Binding a mixed aromatic and charged face of an F-box protein

How can a small protein cover exposed aromatic rings while also accommodating the acids and bases around them? That is the problem posed by this site, formed mostly of strands, on a Caenorhabditis F-box domain-containing protein. Every structure and outcome here is computed, and no binding has been measured.

Target sequence: MPSQTLLVDFPAVVKSKVLEKLDLFSILKLRKVCYNLRQFIDENPPKCNKCAVKVTTTLGECISINMGSPKIDCLDFRPDGNGCKTEWKVSYEVRKVVVEMGNYIDVFLRELEGIMKHWRPVLESFSIQQFEGGVRREVSKELTRIGCVHTDEVVFDGCSLDQIATFLPFFNSDDLNKIRIEGLFKQEKENQEDDFRVLNFQKIKQLEQWKNSKHVKIEAWDFYVKIRDFLNFEQVEIKCEMMSVHDIILLKESFLTSSRLDDFSIGLENYHDREQLYASFGFPSLPVDPETQEEEWFFRIPNNEDVLSVSTWHYFDTWHRFDRNYFFFSRVKVEDVPVDAVIRG

Starting binder, 93 residues: MIVELFFSFLRSFLSKSASSVRELIEDAADALEDGGSADDIADYLESLGESYLARRFLRVVENPDDSSDEEVEYVAADFIFALKIISRRRRKR

Predicted complex (target, then binder):
Amino acid sequence: MPSQTLLVDFPAVVKSKVLEKLDLFSILKLRKVCYNLRQFIDENPPKCNKCAVKVTTTLGECISINMGSPKIDCLDFRPDGNGCKTEWKVSYEVRKVVVEMGNYIDVFLRELEGIMKHWRPVLESFSIQQFEGGVRREVSKELTRIGCVHTDEVVFDGCSLDQIATFLPFFNSDDLNKIRIEGLFKQEKENQEDDFRVLNFQKIKQLEQWKNSKHVKIEAWDFYVKIRDFLNFEQVEIKCEMMSVHDIILLKESFLTSSRLDDFSIGLENYHDREQLYASFGFPSLPVDPETQEEEWFFRIPNNEDVLSVSTWHYFDTWHRFDRNYFFFSRVKVEDVPVDAVIRG
Amino acid sequence: MIVELFFSFLRSFLSKSASSVRELIEDAADALEDGGSADDIADYLESLGESYLARRFLRVVENPDDSSDEEVEYVAADFIFALKIISRRRRKR
Repeated sequence: MPSQTLLVDFPAVVKSKVLEKLDLFSILKLRKVCYNLRQFIDENPPKCNKCAVKVTTTLGECISINMGSPKIDCLDFRPDGNGCKTEWKVSYEVRKVVVEMGNYIDVFLRELEGIMKHWRPVLESFSIQQFEGGVRREVSKELTRIGCVHTDEVVFDGCSLDQIATFLPFFNSDDLNKIRIEGLFKQEKENQEDDFRVLNFQKIKQLEQWKNSKHVKIEAWDFYVKIRDFLNFEQVEIKCEMMSVHDIILLKESFLTSSRLDDFSIGLENYHDREQLYASFGFPSLPVDPETQEEEWFFRIPNNEDVLSVSTWHYFDTWHRFDRNYFFFSRVKVEDVPVDAVIRG
Repeated sequence: MIVELFFSFLRSFLSKSASSVRELIEDAADALEDGGSADDIADYLESLGESYLARRFLRVVENPDDSSDEEVEYVAADFIFALKIISRRRRKR
């Protein structure tokens, strides 16, 4: 009889290596068409190092699941009378159209469950973008039913802190290393006290996903944040309206006592306490190069061979409306400190 | 044109940046073809993990009649901020 070697007949190491090169949709498709591969995939889920899932809503018109890079697979779910029109696109070209009865949100949730539940690769990233109220509630219910989403990174874009607190628990805290918060939603509909622009992370800070994550990135230009909310991370990037010199000093002191903080970068729309900063930090540790407009300090870390580097980049915009300052706090090795730099402390 | 203005602000910041940041800006310019489209810039920003910045940039390009020069300057400054972070992390290797 003629011999024909099928993927199912290969050793487990070979099958795993083949599966590791496939995108998420391809793996799900293989799982559906071959019973023996389904069993292998379910028992040996491949790592999807290049698999990202982005769930985006367009107001009342479409829900999209976008996957992969550089080939972008997209499922679009649209209302079609009393039913749903689902389009599968590859590299922006429609490859398949399915029209079925049922609410388009329910069809979307069924497909999301199929992607997320039956075999659980650890995604490189899971992104939630621009959820509107009704869709948000239904997605929350489905994530609860799925149980646990496995991803290295989660991205919240266009969400409020209350929404983030609702969604974050559905991600496995052992897998989750990075949290990104972008396009924070301003709450304008309720009676708001004047201090509503100070972000309150108290609900989120209690979550294991927050406590155990190593990296956080927050774009919050219109808001005020407290440094204390971010001292549990290894790497932090924050963009916000303003921060007091007290917070900057607290961050410096936290670096001198924490073994976990490695890198903390801050972009400030306005910073007004420059004189108070110098009073606390002293003069820069190196002669200031007027062309770069960067200032740098080095501080000794007690009982540690590493040194704290703090650098700033000061920038007035062209219209002189904002006094922007960017701070870069970093733990560096002493041999990387310039030989003529003053190390304080 | 918005793309040209964006690079004009980047070049202004380049002349006032440390050589390590300058190298990253030059690498970004090389990754973006001469005369590269706004979509190419947004894709590069996405590759750096700057999805929100990429959307801000594309919004400015699509609405050139608004206060676009100010927002273009902000996008360029935030791009430099991202590059400075990357540069500092590379040095710690």

The binder lays its fifth helix across the site, with helix 4 and nearby loops alongside. Each round is compared with the reference, the best design so far, beginning with the starting binder. Changed residues always belong to the binder, and the partners they touch belong to the target.

1. What comes of tryptophan in place of Phe13 and threonine in place of Arg89? Phe13 rests against Trp313 and Tyr315, while Arg89 forms salt bridges with Glu237 and Asp263. The pair ranks lower. Trp13 keeps only Tyr315, and Thr89 makes no lasting contact, probably being too short to reach the acids and lacking the charge to attract them.

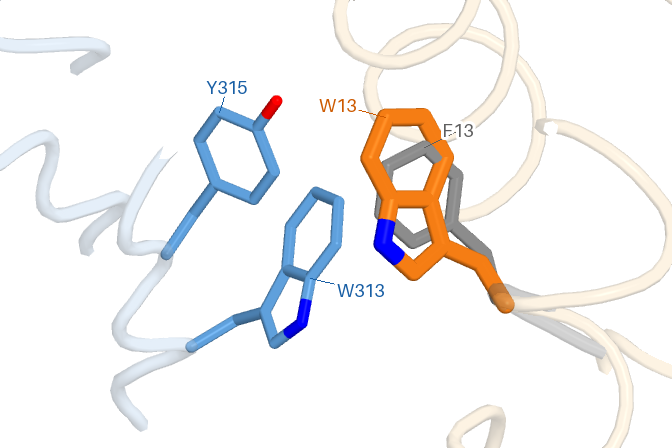
Tryptophan in place of Phe13 beside Trp313 and Tyr315, with the old side chain gray, the new one orange and target residues blue. These views use one predicted model apiece and draw its polar contacts as dashes; the text goes by what most predictions agree on, which may be fewer bonds.

2. How does the binder fare with glutamate in place of Ile80, alanine in place of Phe81 and glutamate in place of Lys92? Ile80 touches Trp313, and Lys92 pairs with Asp262. Phe81 lies among Lys239, Ser265, Ile266, Gly267, Tyr326 and Phe328. The calculation disfavors the set. The binder shifts, Glu80 stays by Trp313, Ala81 reaches only Trp313 and Tyr326, and Glu92 faces Asp262 and Asp263. Lost packing and charge repulsion are both plausible costs.

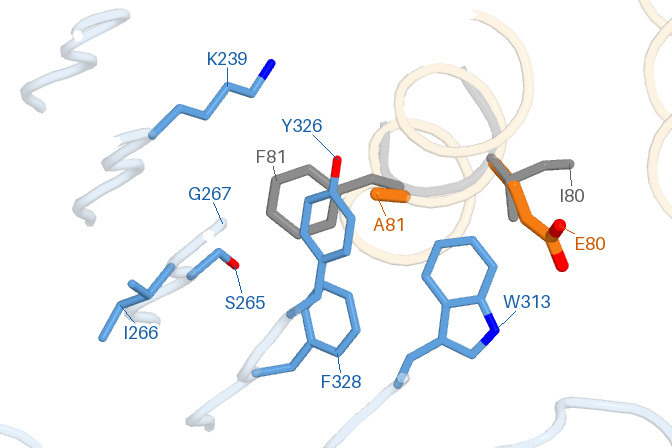
Alanine in place of Phe81 and glutamate in place of Ile80, with Lys239, Ser265, Trp313, Tyr326 and Phe328.

3. What about aspartate in place of Tyr52, with glutamate in place of Lys92? Tyr52, on helix 4, covers Glu182, Gly183 and Glu219, and Lys92 bonds to the side chain and backbone of Asp262. This is computed to be unfavorable. The binder shifts, leaving Asp52 near Glu219 and Glu92 near Asp262 and Asp263. Both changes set acid against acid, which may explain the drop.

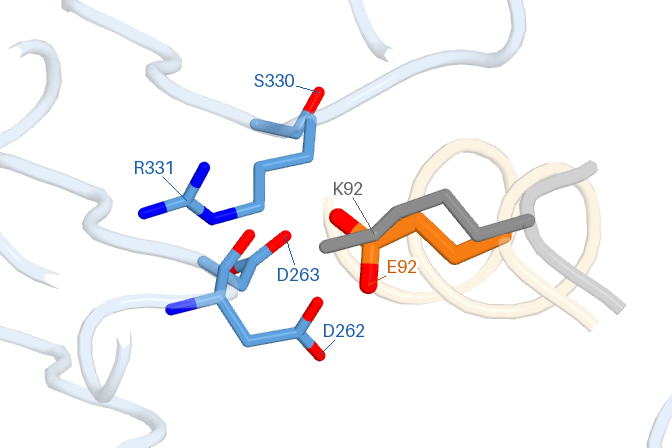
Glutamate in place of Lys92 near Asp262, Asp263, Ser330 and Arg331, with the old binder laid onto the new pose.

4. What happens with glutamate in place of Lys84 and tyrosine in place of Arg91? Lys84 bridges to Glu294 and leans on Trp313 and Phe328, while Arg91 only grazes Asp336. The design ranks lower. Glu84 keeps its aromatic neighbors, binder Arg88 takes over the bridge, and Tyr91 finds no stable partner. An acid may be unwelcome near Glu294, though neither change is tested alone.

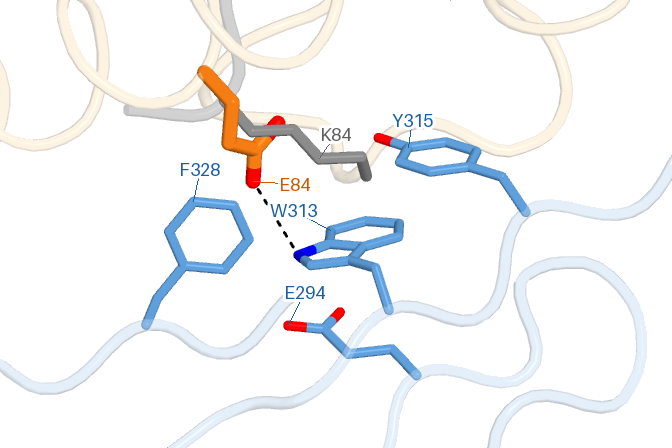
Glutamate in place of Lys84, with Glu294, Trp313, Tyr315 and Phe328.

5. What follows from methionine in place of both Phe13 and Lys92, with lysine in place of Glu73? Phe13 meets Trp313 and Tyr315, Glu73 meets Tyr315, and Lys92 pairs with Asp262. The ranking is essentially unchanged, and the reference stays. Met13 keeps only Tyr315, Lys73 adds a bridge to Asp317, and Met92 touches Asp262 without a charge. Gains may offset losses. Since giving up Trp313 is tolerated here, Thr89 becomes the likelier cost in round 1.

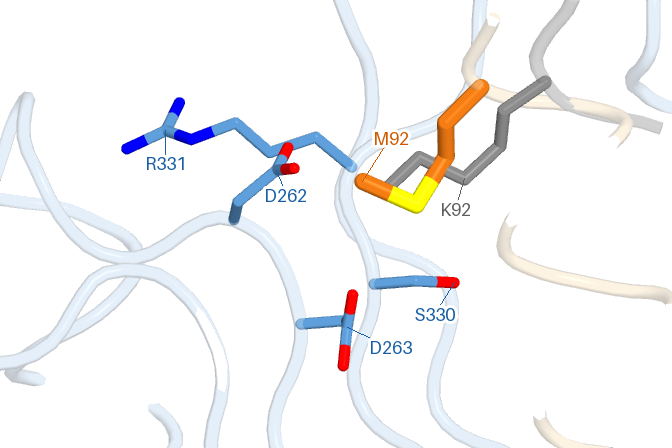
Methionine in place of Lys92, with Asp262, Asp263, Ser330 and Arg331.

6. What does methionine do in place of both Ala18 and Ile85? Ala18, in a loop, brushes Thr292 and Glu294, while Ile85 sits against Glu237, Ser265 and Phe328. The pair is disfavored by the calculation. Met85 keeps the same neighbors and Met18 still skims Thr292, so the contacts offer no clear explanation.

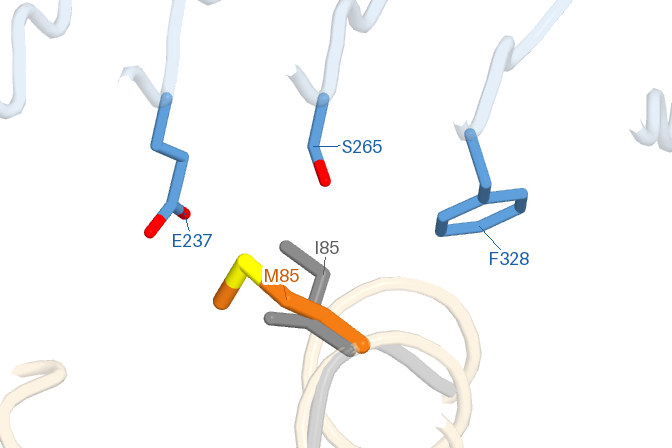
Methionine in place of Ile85, with Glu237, Ser265 and Phe328.

7. How do arginine in place of Tyr52, glutamate in place of Asp69 and tryptophan in place of Tyr74 work together? Tyr52 covers Glu182, Gly183 and Glu219, Asp69 touches Trp319, and Tyr74 meets Phe322 and Arg324. The combination ranks lower. Yet Arg52 adds a bridge to Glu219, Glu69 moves to His320, and Trp74 extends to Trp221 and Glu269. These apparent gains leave the drop unexplained.

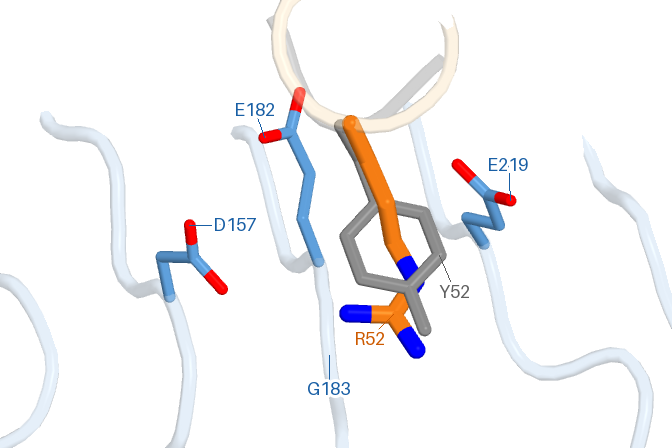
Arginine in place of Tyr52, with Asp157, Glu182, Gly183 and Glu219.

8. What results from tryptophan in place of Gly49 and asparagine in place of Tyr74? The loop backbone at Gly49 hydrogen-bonds to Arg180 and Lys217, and Tyr74 lies against Phe322 and Arg324. The design ranks far lower. No reliable binding arrangement emerges, so new contacts cannot be read. The loop may need glycine's small size or flexibility, and asparagine may cover too little of Phe322.

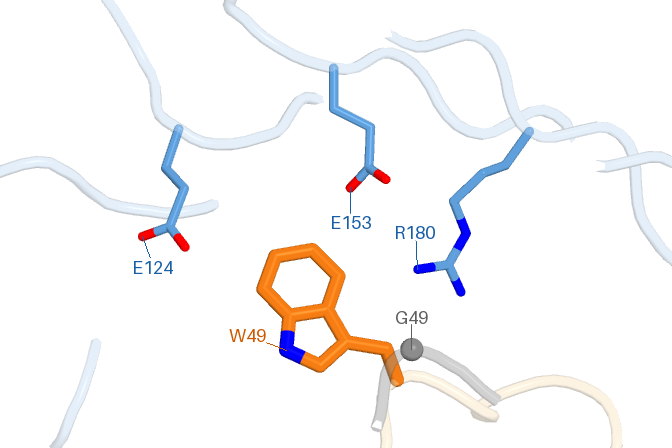
Tryptophan in place of Gly49, with Glu124, Glu153 and Arg180.

9. What of valine in place of Leu14, with lysine in place of Glu73? Leu14 has no lasting target partner, and Glu73 touches Tyr315. The calculation finds little difference, so neither change is kept. Val14 also stays clear of the target, and Lys73 touches Tyr315, this time without bridging to Asp317. The sign of the charge at position 73 seems to matter little.

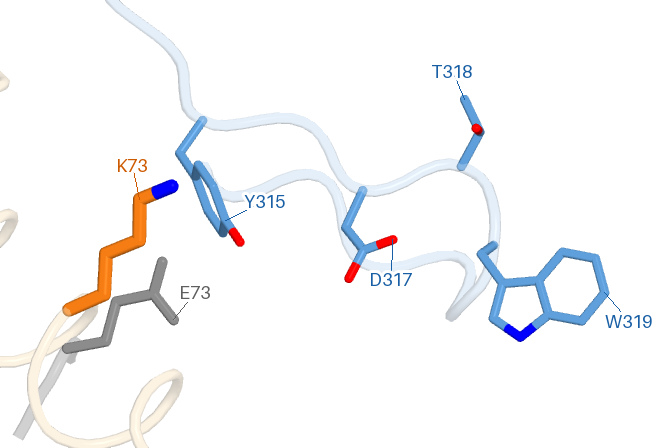
Lysine in place of Glu73, with Tyr315, Asp317, Thr318 and Trp319.

10. What comes of leucine in place of both Glu73 and Ala77, with glutamine in place of Lys84? Glu73 and Ala77 touch Tyr315, while Lys84 meets Glu294, Trp313 and Phe328. The set is computed to be favorable and becomes the reference. Leu73 now spans Tyr315, His320 and Phe322, Leu77 spans Trp313, Tyr315 and Phe322, and Gln84 keeps only Phe328. Burying aromatic surface under leucine plausibly outweighs the lost salt bridge, though no single change can take the credit.

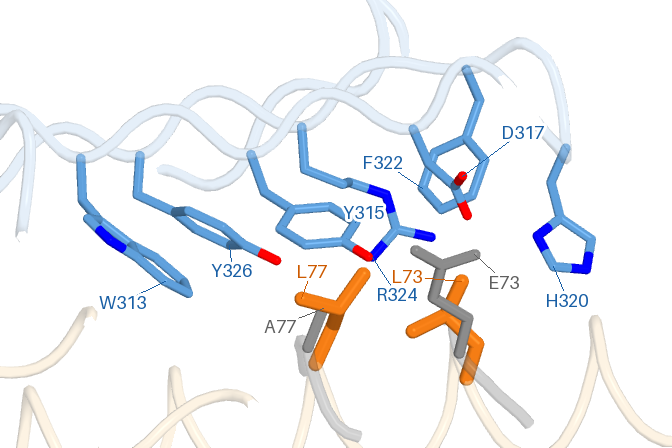
Leucine in place of Glu73 and Ala77, with Trp313, Tyr315, His320 and Phe322.

11. What does tyrosine do in place of both Glu46 and Gly49? Glu46, on helix 3, pairs with the target's Lys71, and the Gly49 backbone bonds to Arg180 and Lys217. The calculation strongly disfavors the pair. Tyr46 has no stable partner, and Tyr49 keeps only the bond to Arg180. As in round 8, a large ring may not suit this loop, but the lost bridge could also contribute.

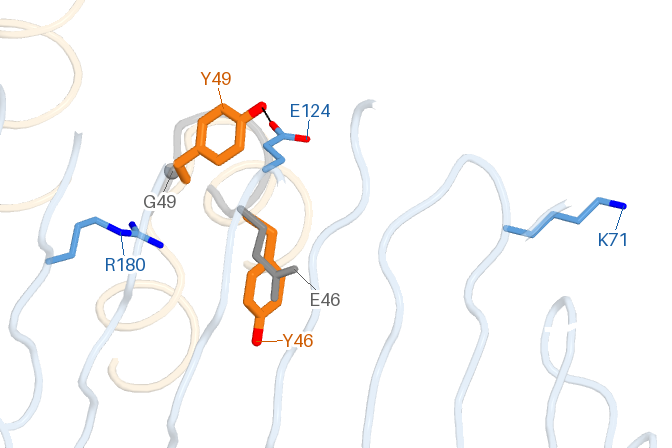
Tyrosine in place of Gly49 and Glu46, with Lys71, Glu124 and Arg180.

12. How does the binder fare with aspartate in place of Arg88 and arginine in place of Lys92? Arg88 hydrogen-bonds to Ser311 and lies along Phe328, while Lys92 bridges to Asp262 and Asp263. This is computed to be highly unfavorable. The binder has no dependable placement from which to read contacts. Arginine preserves the charge at position 92, so the short, acidic Asp88 is the likelier cause.

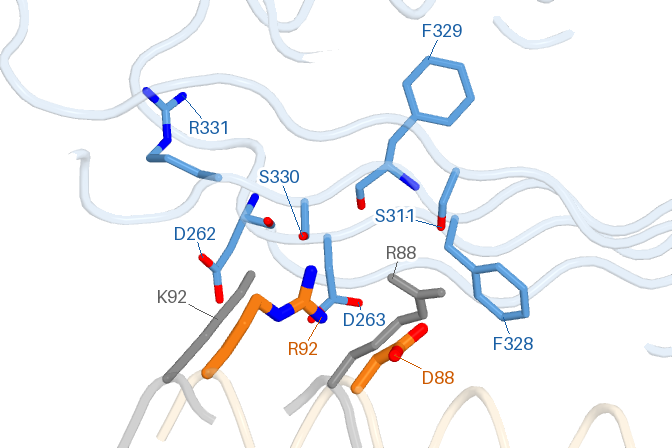
Arginine in place of Lys92 and aspartate in place of Arg88 near Asp262, Asp263, Ser311 and Phe328, with the variant laid onto the earlier design's pose.

13. What happens with leucine in place of Ser17 and isoleucine in place of Glu70? Ser17, in a loop, grazes Thr292, and Glu70 now touches His320. The pair ranks higher and joins the reference. Leu17 settles against Trp313, which binder Ile80 releases, and Ile70 stays on His320. The backbone of binder Leu77 also gains a hydrogen bond to Tyr326. Nonpolar cover for the target's rings again seems to help, though the two changes cannot be separated.

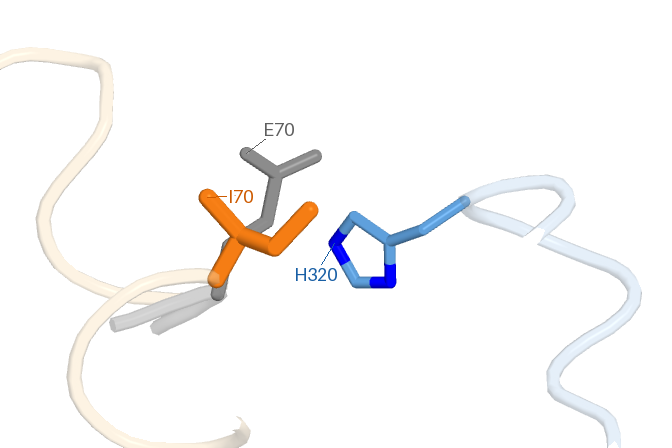
Isoleucine in place of Glu70, beside His320.

14. What about glycine in place of Ser20 and proline in place of Ala38? These residues, on helices 2 and 3, make no lasting contact with the target. The design ranks about level, and the reference stands. Neither new residue engages the target, which probably explains the indifference.

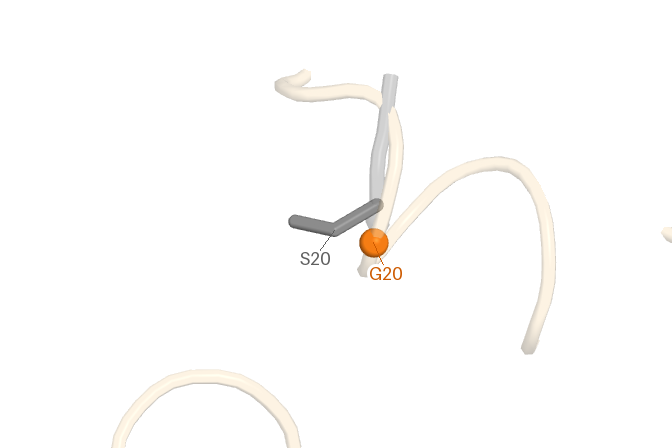
Glycine in place of Ser20, with no target residue close enough to draw.

15. What follows from isoleucine in place of Leu17, valine in place of Ile85 and glutamate in place of Arg88? Leu17 touches Trp313, and Ile85 meets Glu237, Ser265 and Phe328. Arg88 engages Glu294, Ser311 and Phe328. The set ranks much lower. Ile17 keeps Trp313, but Val85 retains only Glu237 and Glu88 only Phe328. As in round 12, an acid at position 88 is suspect, and thinner packing at 85 may add to the cost.

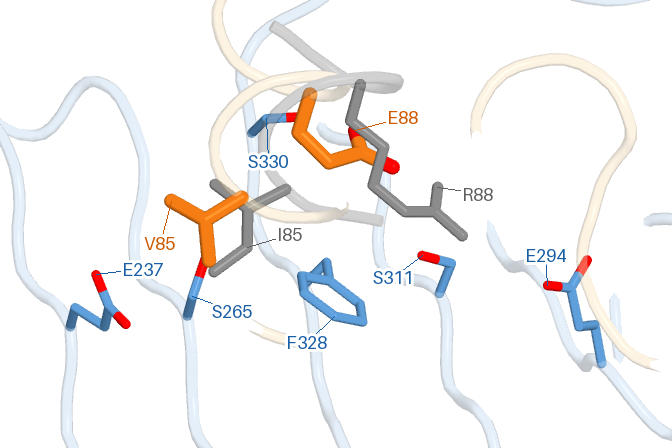
Glutamate in place of Arg88 and valine in place of Ile85, with Glu237, Ser265, Glu294, Ser311 and Phe328.

16. What results from glutamate in place of Asp78 and leucine in place of Phe81? Asp78 hydrogen-bonds to Trp221 and bridges to Lys239 and Arg324, while Phe81 reaches from Lys239 across Ser265, Ile266 and Gly267 to Tyr326 and Phe328. The pair is strongly disfavored by the calculation. Glu78 keeps Lys239 and bonds to Tyr326 but loses Trp221 and Arg324. Leu81 touches only Tyr326 and Phe328. Even these conservative changes seem to spoil a close fit.

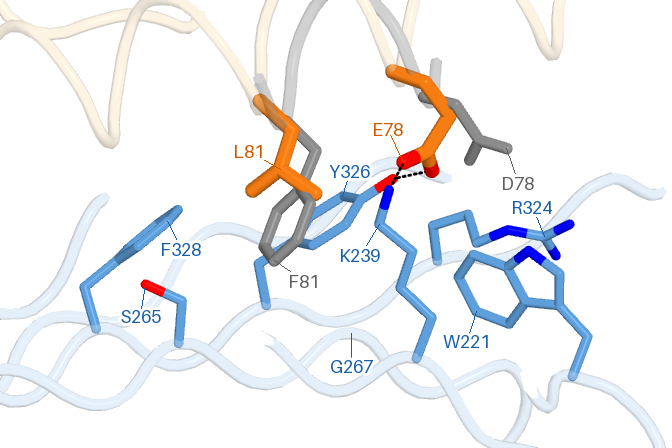
Leucine in place of Phe81 and glutamate in place of Asp78, with Trp221, Lys239, Arg324, Tyr326 and Phe328.

The best design is the reference from round 13, carrying Leu17, Ile70, Leu73, Leu77 and Gln84. It ranks far higher than the start, and its interface is predicted with confidence.

Final binder: MIVELFFSFLRSFLSKLASSVRELIEDAADALEDGGSADDIADYLESLGESYLARRFLRVVENPDDSSDIEVLYVALDFIFALQIISRRRRKR

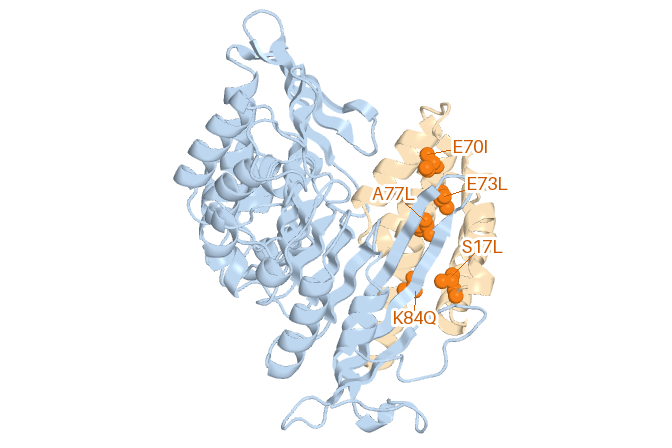
The final complex, with the target pale blue, the binder pale orange and side chains that differ from the start as orange spheres.

What does this target want? Because changes came in groups, each preference is an inference. The predictions favor aliphatic side chains at binder positions 17, 70, 73 and 77, covering the target's Trp313, Tyr315, His320 and Phe322. At the center they favor keeping the broad ring of Phe81, Ile85 beside the target's Phe328, and the short acid Asp78 by the target's Trp221, Lys239 and Arg324. The binder's Tyr52, Tyr74 and Gly49 also appear worth keeping.

Toward the end of helix 5, the predictions favor long basic side chains at 88 and 89, facing the target's Glu294 and Glu237. Lysine suits position 92, although methionine is tolerated, and position 84 can be neutral. They disfavor acids at 52, 84, 88 and 92, large rings at 49, and smaller side chains at 81.